An arginine stood on a helix of the target, a bacterial DUF1330 domain-containing protein, offering both a charged tip and a long aliphatic stem. The site around it extended from that helix onto a set of strands, and the binder was a nanobody. All structures and outcomes described here were computed, with effects on binding predicted from modelled interfaces rather than measured.

Target sequence: MTAYMITYLDVTDQEAFDAYRKAAIPSLEPYRVSSLVVDGRFEVLEGMVRPKSIVILEFESMEHAKQWYESSEYAPAIPMRQQAAESSVILVEGVSDTA

Starting nanobody: EVQLVESGGGLVQPGGSLRLSCAASGRIDSRFATAWFRQAPGQEREFVAGITRGGDKTLYADSVRGRFTNSRDNSKNTLYLQMNSLRAEDTAVYYCAADLLLFESGLYESDLWNYWGQGTLVTVSS

This is the structural model for those sequences.
Amino acid sequence: MTAYMITYLDVTDQEAFDAYRKAAIPSLEPYRVSSLVVDGRFEVLEGMVRPKSIVILEFESMEHAKQWYESSEYAPAIPMRQQAAESSVILVEGVSDTA
Amino acid sequence: EVQLVESGGGLVQPGGSLRLSCAASGRIDSRFATAWFRQAPGQEREFVAGITRGGDKTLYADSVRGRFTNSRDNSKNTLYLQMNSLRAEDTAVYYCAADLLLFESGLYESDLWNYWGQGTLVTVSS
């Protein structure tokens, strides 16, 4: 089943974040990732959560997303992202297309 | 293996037209942001035109607005830059670029893009 990685970001050091992104993007190539939202415009309709930026990535499965997150190619970039931004990263499984 | 290959450059007179193509392969698809940049001799690489992922928004540098049209043929995975009313100052090497995670605010910054073609030369001269 398709999986979605939802990242809430508050970039606190833009140069460091740009370095993170350049390091991270090649690590995604083996995992057939699609970007659904990349810092898209959003509105808070209710609730207390106020993210600065939202990124949503689509993976083929929960397993592929975890393999990427833990991969030797991406894992070294995690501390780079954390230094450059406050972030929450949530992995969620999508529903089956059974229509 | 992501590849971008530009073509369609050449010599043209002022006021003429050219159409540049950028063939994308590998994992580059409509989910990538794409752009054209150009670099004249002795100049820094500058933004020309861009399409946000999925083709939702097309952006142009002021110097080319109204003269250049950026588009994408998804069936061929090919990007086009139609250049009309060409001027001598449009002489440059034109580069195609693509990126998966680039924020819209970074589209104009050449050093933020991860994938590049090798460029195609456009010369506008009488």

The arginine was target R21, and binder L101, in CDR3, lay against it and target I25. Binder F103 nestled among target F17, V38, D39, S53 and V55, while binder residues 112 to 115 followed the helical surface. Binder R27 and R31 in CDR1 and R53 in CDR2 reached the target stretch from E29 to V38. Numbering runs sequentially along each chain, without an antibody scheme. Each mutant was made from the incumbent, the best nanobody so far.

## Mutant 1: F103Q and Y115R

The paired CDR3 replacements F103Q and Y115R were strongly disfavored by the calculation. They removed the ring lying among target F17, V38 and V55, and a tyrosine that had touched target I25 and hydrogen-bonded to target E29. The mutant could not be placed reliably. Lost aromatic packing was a plausible cause, but the two effects could not be separated.

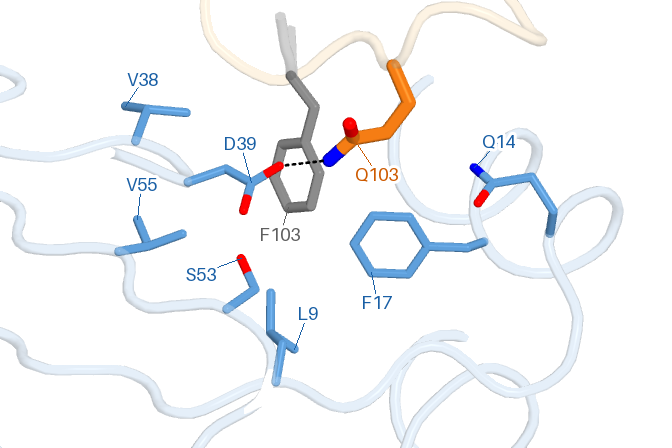
F103Q near target F17, V38, D39 and V55, with the old side chain gray, the new one orange and target residues blue. Only one of the repeated predictions is pictured each time, with dashes for its possible hydrogen bonds; the text goes by what most predictions agree on, which may be fewer bonds.

## Mutant 2: L101F and F103R

Together, L101F and F103R were predicted to destabilize the complex greatly. The first enlarged the side chain beside target R21 and I25, and the second brought a charge to a largely nonpolar patch. No dependable binding geometry emerged, so crowding and the cost of burying a charge both remained conjectures.

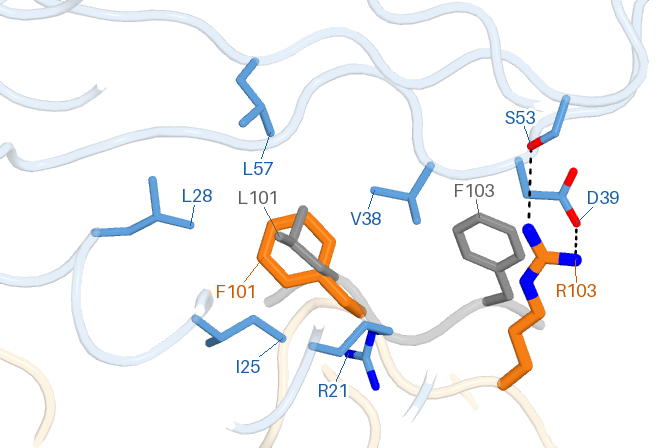
L101F and F103R with target R21, I25, L28, V38 and D39.

## Mutant 3: Y108P

The calculation disfavored Y108P. This CDR3 tyrosine had made no lasting contact with the target, yet the mutant's placement became uncertain. Contacts did not explain the result; proline, which restricts the backbone, may have distorted the loop.

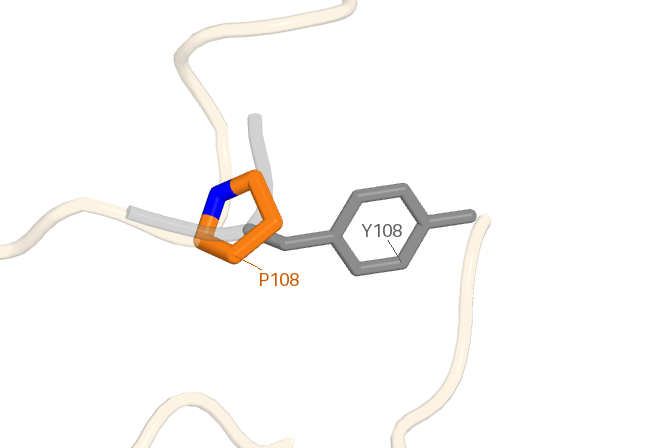
Y108P, with no target residue near enough to be drawn.

## Mutant 4: F103T

Made alone, F103T was predicted to destabilize the complex. Threonine is short and partly polar, and probably could not cover target F17, V38 and V55 as phenylalanine had, although the model was too uncertain to assign new contacts. The starting nanobody remained the incumbent.

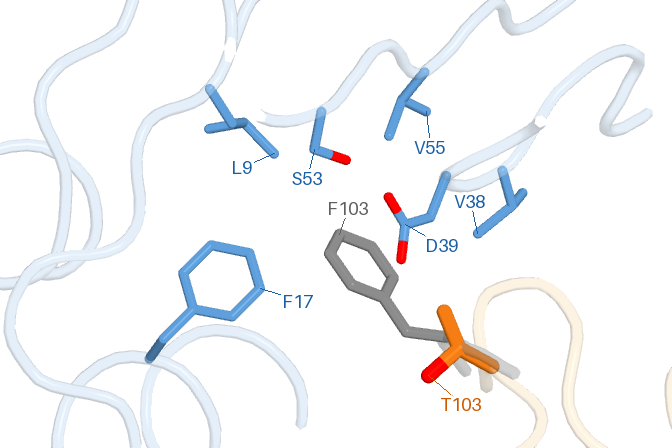
F103T beside target F17, V38, S53 and V55.

## Mutant 5: R53V

The CDR2 replacement R53V was favored by the calculation and carried forward. Arginine had hydrogen-bonded to target S35 and rested on target V38, whereas valine kept only the latter contact. The backbone hydrogen bond from binder R31 to target S35 also disappeared. A compact nonpolar group apparently suited this spot well enough to outweigh those losses.

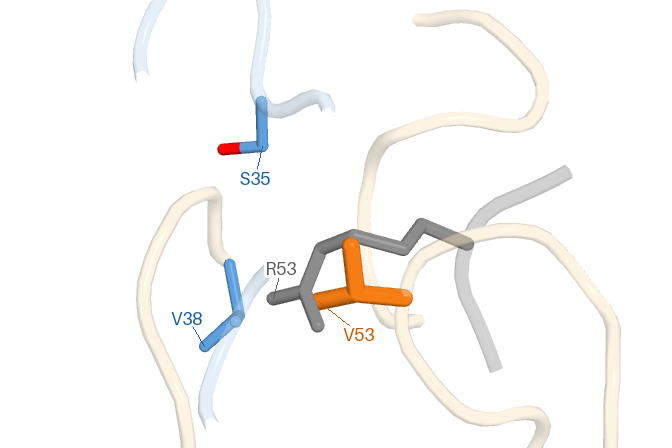
R53V next to target S35 and V38.

## Mutant 6: D99Q

A large destabilization was predicted for D99Q. In the incumbent, this CDR3 aspartate formed a salt bridge with target R21. Glutamine lacks the negative charge needed for that pairing, which may explain why the mutant found no convincing position on the target.

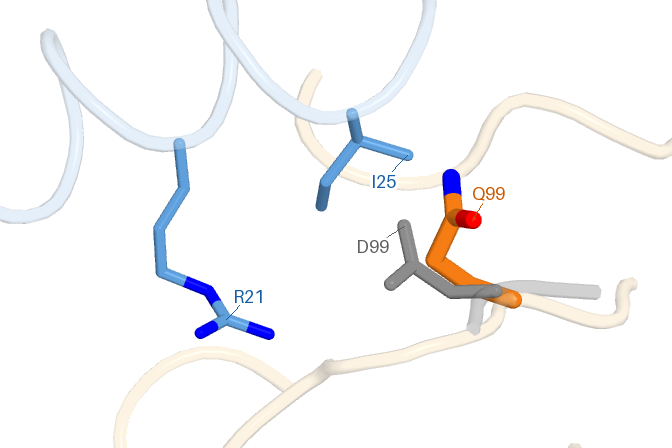
D99Q with target R21 and I25.

## Mutant 7: R31Q

In CDR1, R31Q was disfavored by the calculation. Arginine had lain along target S34 and L36 and formed a salt bridge with target E58. Glutamine touched and hydrogen-bonded to S34 alone, apparently too little to repay the lost reach and charge pairing.

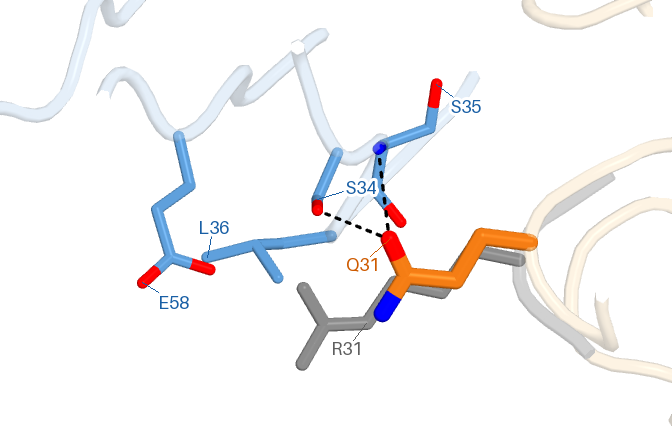
R31Q among target S34, S35, L36 and E58.

## Mutant 8: K57R and L112E

Combining K57R with L112E was predicted to destabilize the complex. Binder position 57 had no persistent target contact in either form. Binder E112 gained a salt bridge with target R21, but put a negative charge near target D18, against which leucine had packed. Repulsion may have offset the new attraction, though contacts also shifted elsewhere and neither replacement was tested alone.

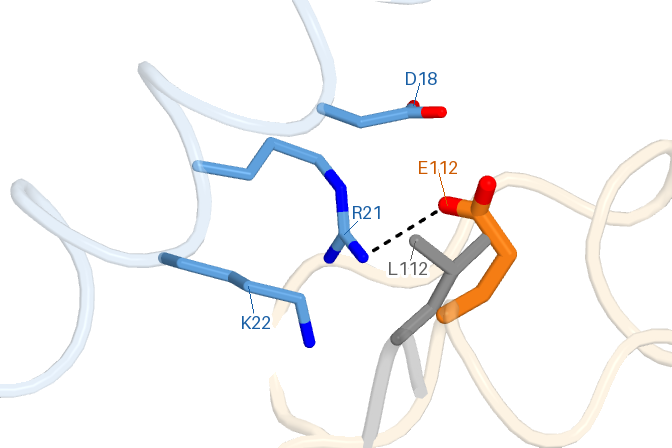
L112E beside target D18, R21 and K22.

## Mutant 9: L100P

L100P was predicted to stabilize the complex, and this mutant became the incumbent. Proline preserved the backbone hydrogen bond to target S35, while side-chain packing moved from that serine to target I25. Elsewhere, binder V2 met target E29 and CDR1 lost some packing. The ring probably benefited from its nonpolar partner and may also have steadied CDR3.

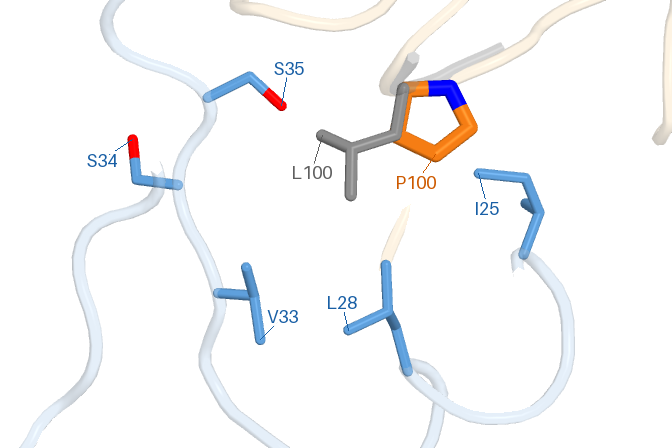
L100P near target I25, L28 and S35.

## Mutant 10: D99K, L102K and F103L

The triple replacement D99K, L102K and F103L was heavily disfavored by the calculation. It reversed the charge facing target R21, put another lysine where leucine had grazed target R21 and V38, and removed the ring beside target V55. No trustworthy arrangement resulted. Repulsion from the arginine was a reasonable suspicion, but no single change could be blamed.

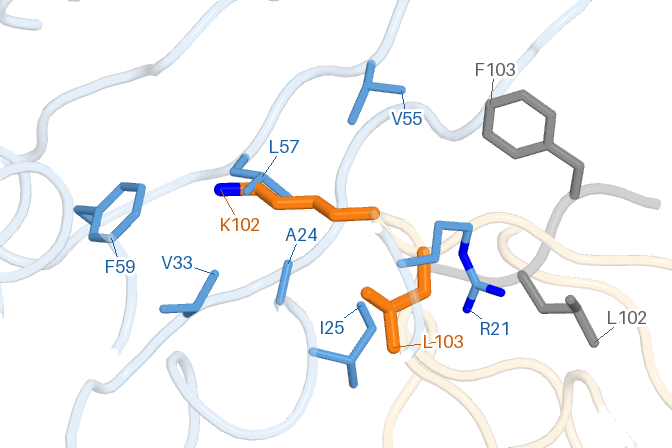
F103L and L102K, with the mutant laid onto the earlier design's pose, near target R21, I25, V55 and L57.

## Mutant 11: L112G

The calculation disfavored L112G. Glycine retained the backbone hydrogen bond to target R21 but had no side chain to set against target D18. Binder W113 and N114 also lost their contacts with target K22, suggesting that added flexibility loosened the neighboring segment.

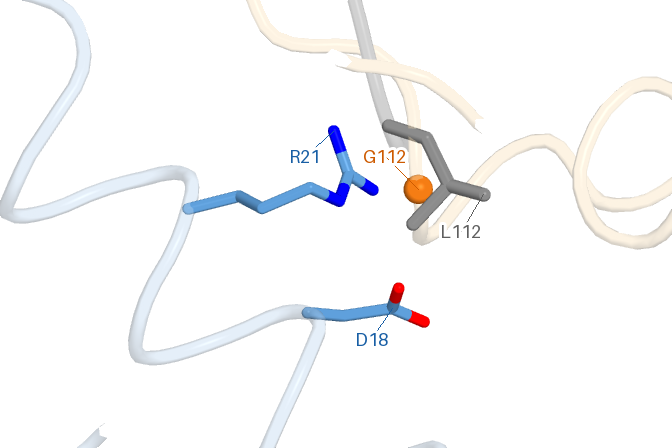
L112G with target D18 and R21.

## Mutant 12: W113Y

The aromatic exchange W113Y was predicted to destabilize the complex. Both residues made the same backbone hydrogen bond to target K22, and binder R27 even gained contact with target E29. The contacts left the outcome unexplained; perhaps the larger ring supported the loop from within the nanobody.

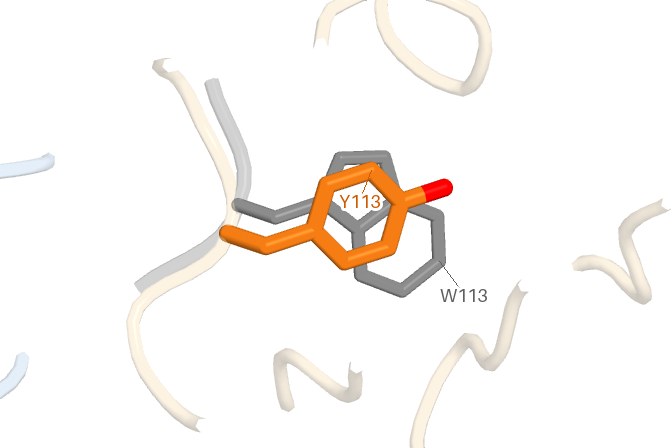
W113Y, with no target residue within drawing distance.

## Mutant 13: F103A and W113M

F103A with W113M was strongly disfavored by the calculation. Alanine still touched target D39 but no longer reached target V38, S53 or V55, while methionine kept the backbone hydrogen bond to target K22. The vacated patch offered a likely explanation, although the preceding mutant suggested that losing tryptophan could also have contributed.

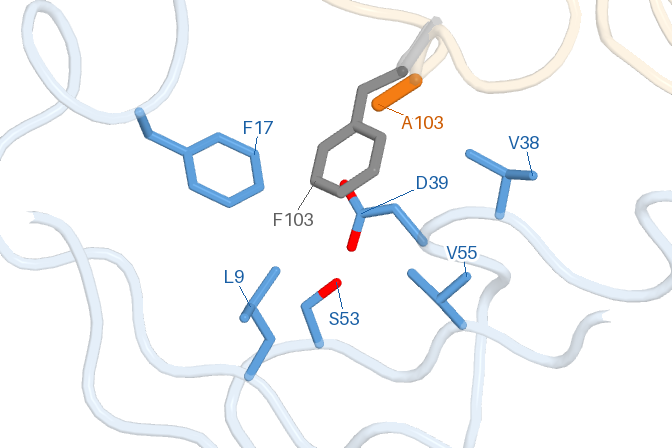
F103A among target V38, D39, S53 and V55.

## Mutant 14: N114Y

The calculation favored N114Y, which joined R53V and L100P in the incumbent. Tyrosine maintained asparagine's contacts with target K22 and I25 and extended to target P26. Binder P100 and L101 now reached target L28, although some contacts lapsed, including that of L101 with target L57. The broad ring plausibly covered the nonpolar part of the helix better than a small amide.

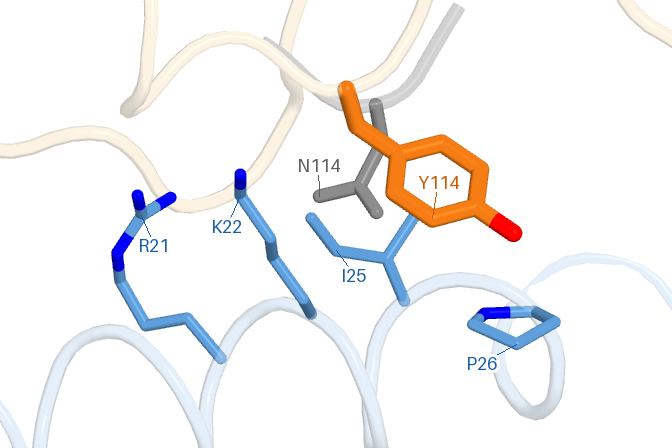
N114Y against target K22, I25 and P26.

## Mutant 15: S30R, R31H and F32Y

The CDR1 replacements S30R, R31H and F32Y were together predicted to stabilize the complex, and all were kept. Histidine gave up arginine's salt bridge with target E58, but lay against target S34 and S35 and hydrogen-bonded to the S35 backbone. Binder positions 30 and 32 had no consistent target contact before or after. A closer fit to the strand may have helped, though histidine's share was not isolated.

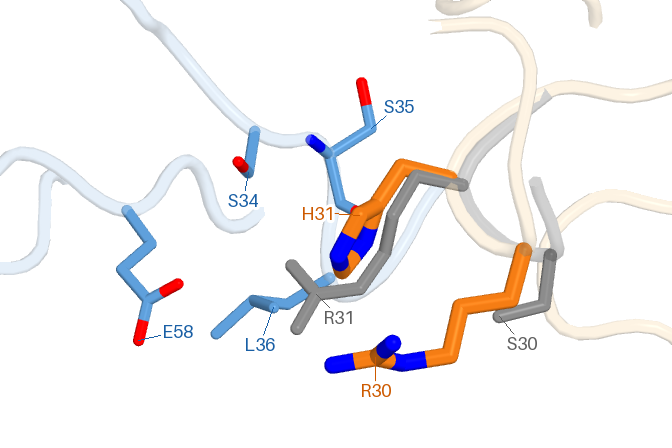
R31H and S30R near target S34, S35, L36 and E58.

## Mutant 16: I28P and D29L

I28P and D29L were jointly favored by the calculation and passed into the incumbent. Neither CDR1 position engaged the target steadily in either design. Binder E1 gained packing against target E29, while binder V2 lost its hydrogen bond there and binder Y114 left target K22. These shifts gave no clear explanation, leaving altered loop shape as one possibility.

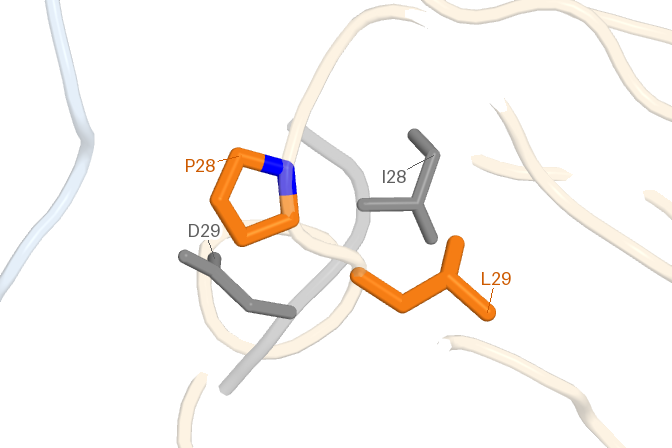
I28P and D29L, with the old binder laid onto the new pose and no target residue close enough to show.

## Mutant 17: D99Q

Repeated in this incumbent, D99Q was predicted to destabilize the complex. Glutamine rested against target I25 in place of the salt bridge with target R21, and binder L101 lost its own contact with I25. The penalty was smaller than before, but both results pointed to the value of a negative charge here.

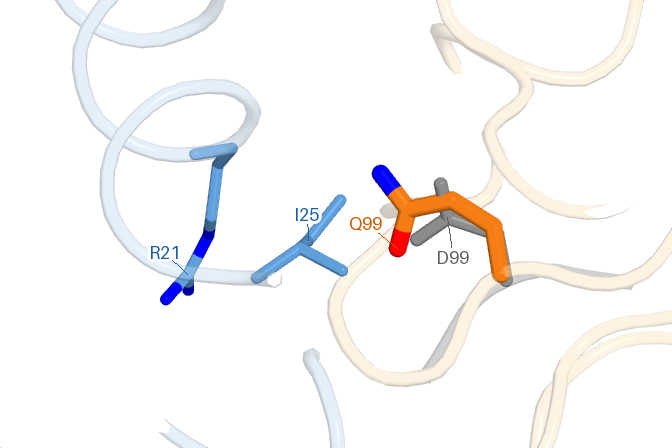
D99Q beside target R21 and I25.

## Mutant 18: L112Q

L112Q left the predicted stability essentially unchanged and was not adopted. Glutamine preserved the packing against target D18 and added hydrogen bonds to target D18 and R21. Polar groups must shed water to form such bonds, which may explain why the extra contacts brought no net gain.

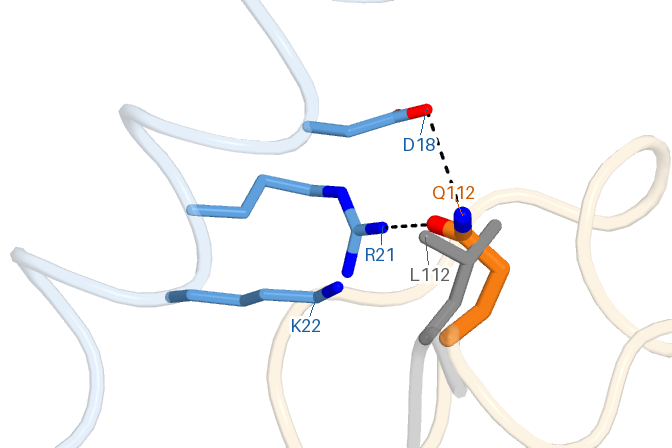
L112Q with target D18, R21 and K22.

## Mutant 19: R27Y and L101R

The calculation strongly disfavored R27Y combined with L101R. Binder R27, despite the like charge of nearby target R32, had hydrogen-bonded to target S34 and the backbone of target V33; tyrosine only brushed that region. Binder R101 gained a hydrogen bond to target Y20 but lost leucine's contact with target I25 and brought positive charge alongside target R21. Either replacement could have been costly.

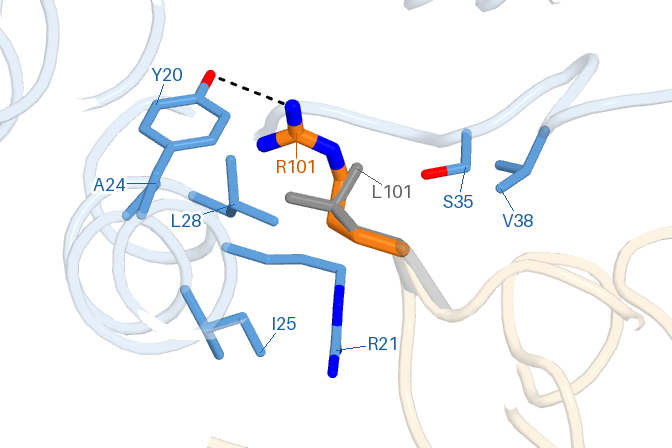
L101R among target Y20, R21, I25 and L28.

## The resulting design

The best design overall was mutant 16, which the calculation favored over the start by a wide margin and modelled with a confident interface. It carried I28P, D29L, S30R, R31H, F32Y, R53V, L100P and N114Y. In this model, binder Y32 also hydrogen-bonded to target E29.

Final nanobody: EVQLVESGGGLVQPGGSLRLSCAASGRPLRHYATAWFRQAPGQEREFVAGITVGGDKTLYADSVRGRFTNSRDNSKNTLYLQMNSLRAEDTAVYYCAADPLLFESGLYESDLWYYWGQGTLVTVSS

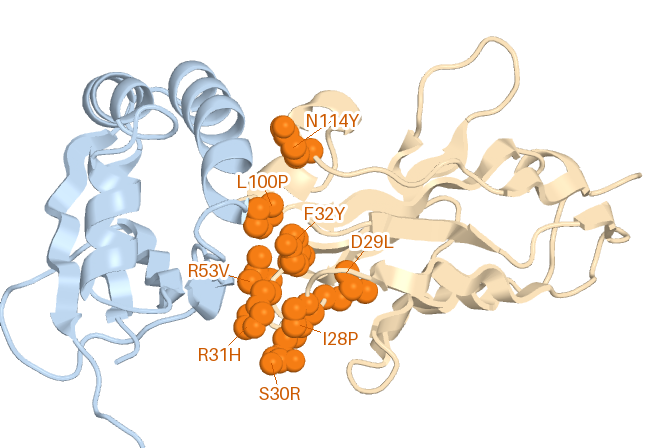
The whole final complex, with the target pale blue, the binder pale orange and side chains that differ from the start as orange spheres.

## What the target wanted

The predictions favored a largely nonpolar CDR3 interface with a well-placed negative charge. Binder F103 supplied an aromatic ring for the patch around target V38 and V55, and binder D99 paired with target R21. Binder P100, L101, Y114 and Y115 gathered nonpolar surface around target I25 and its neighbors. Along the strands, the preferred design placed a small hydrophobic residue at binder position 53 and, within a jointly altered CDR1, a histidine at 31 that bonded to the target backbone. At binder position 112, leucine and glutamine served about equally, both being uncharged and long enough to reach target D18.

The predictions argued against small or polar residues at binder position 103, loss of the acid at 99, glutamine at 31 and glycine at 112. Positive charges from binder positions 99 to 103 and an acid at 112 also fared poorly, though only combinations were tested. Binder Y108 and W113 appeared worth keeping even without steady side-chain contacts to the target, perhaps because they shaped the loop that made those contacts.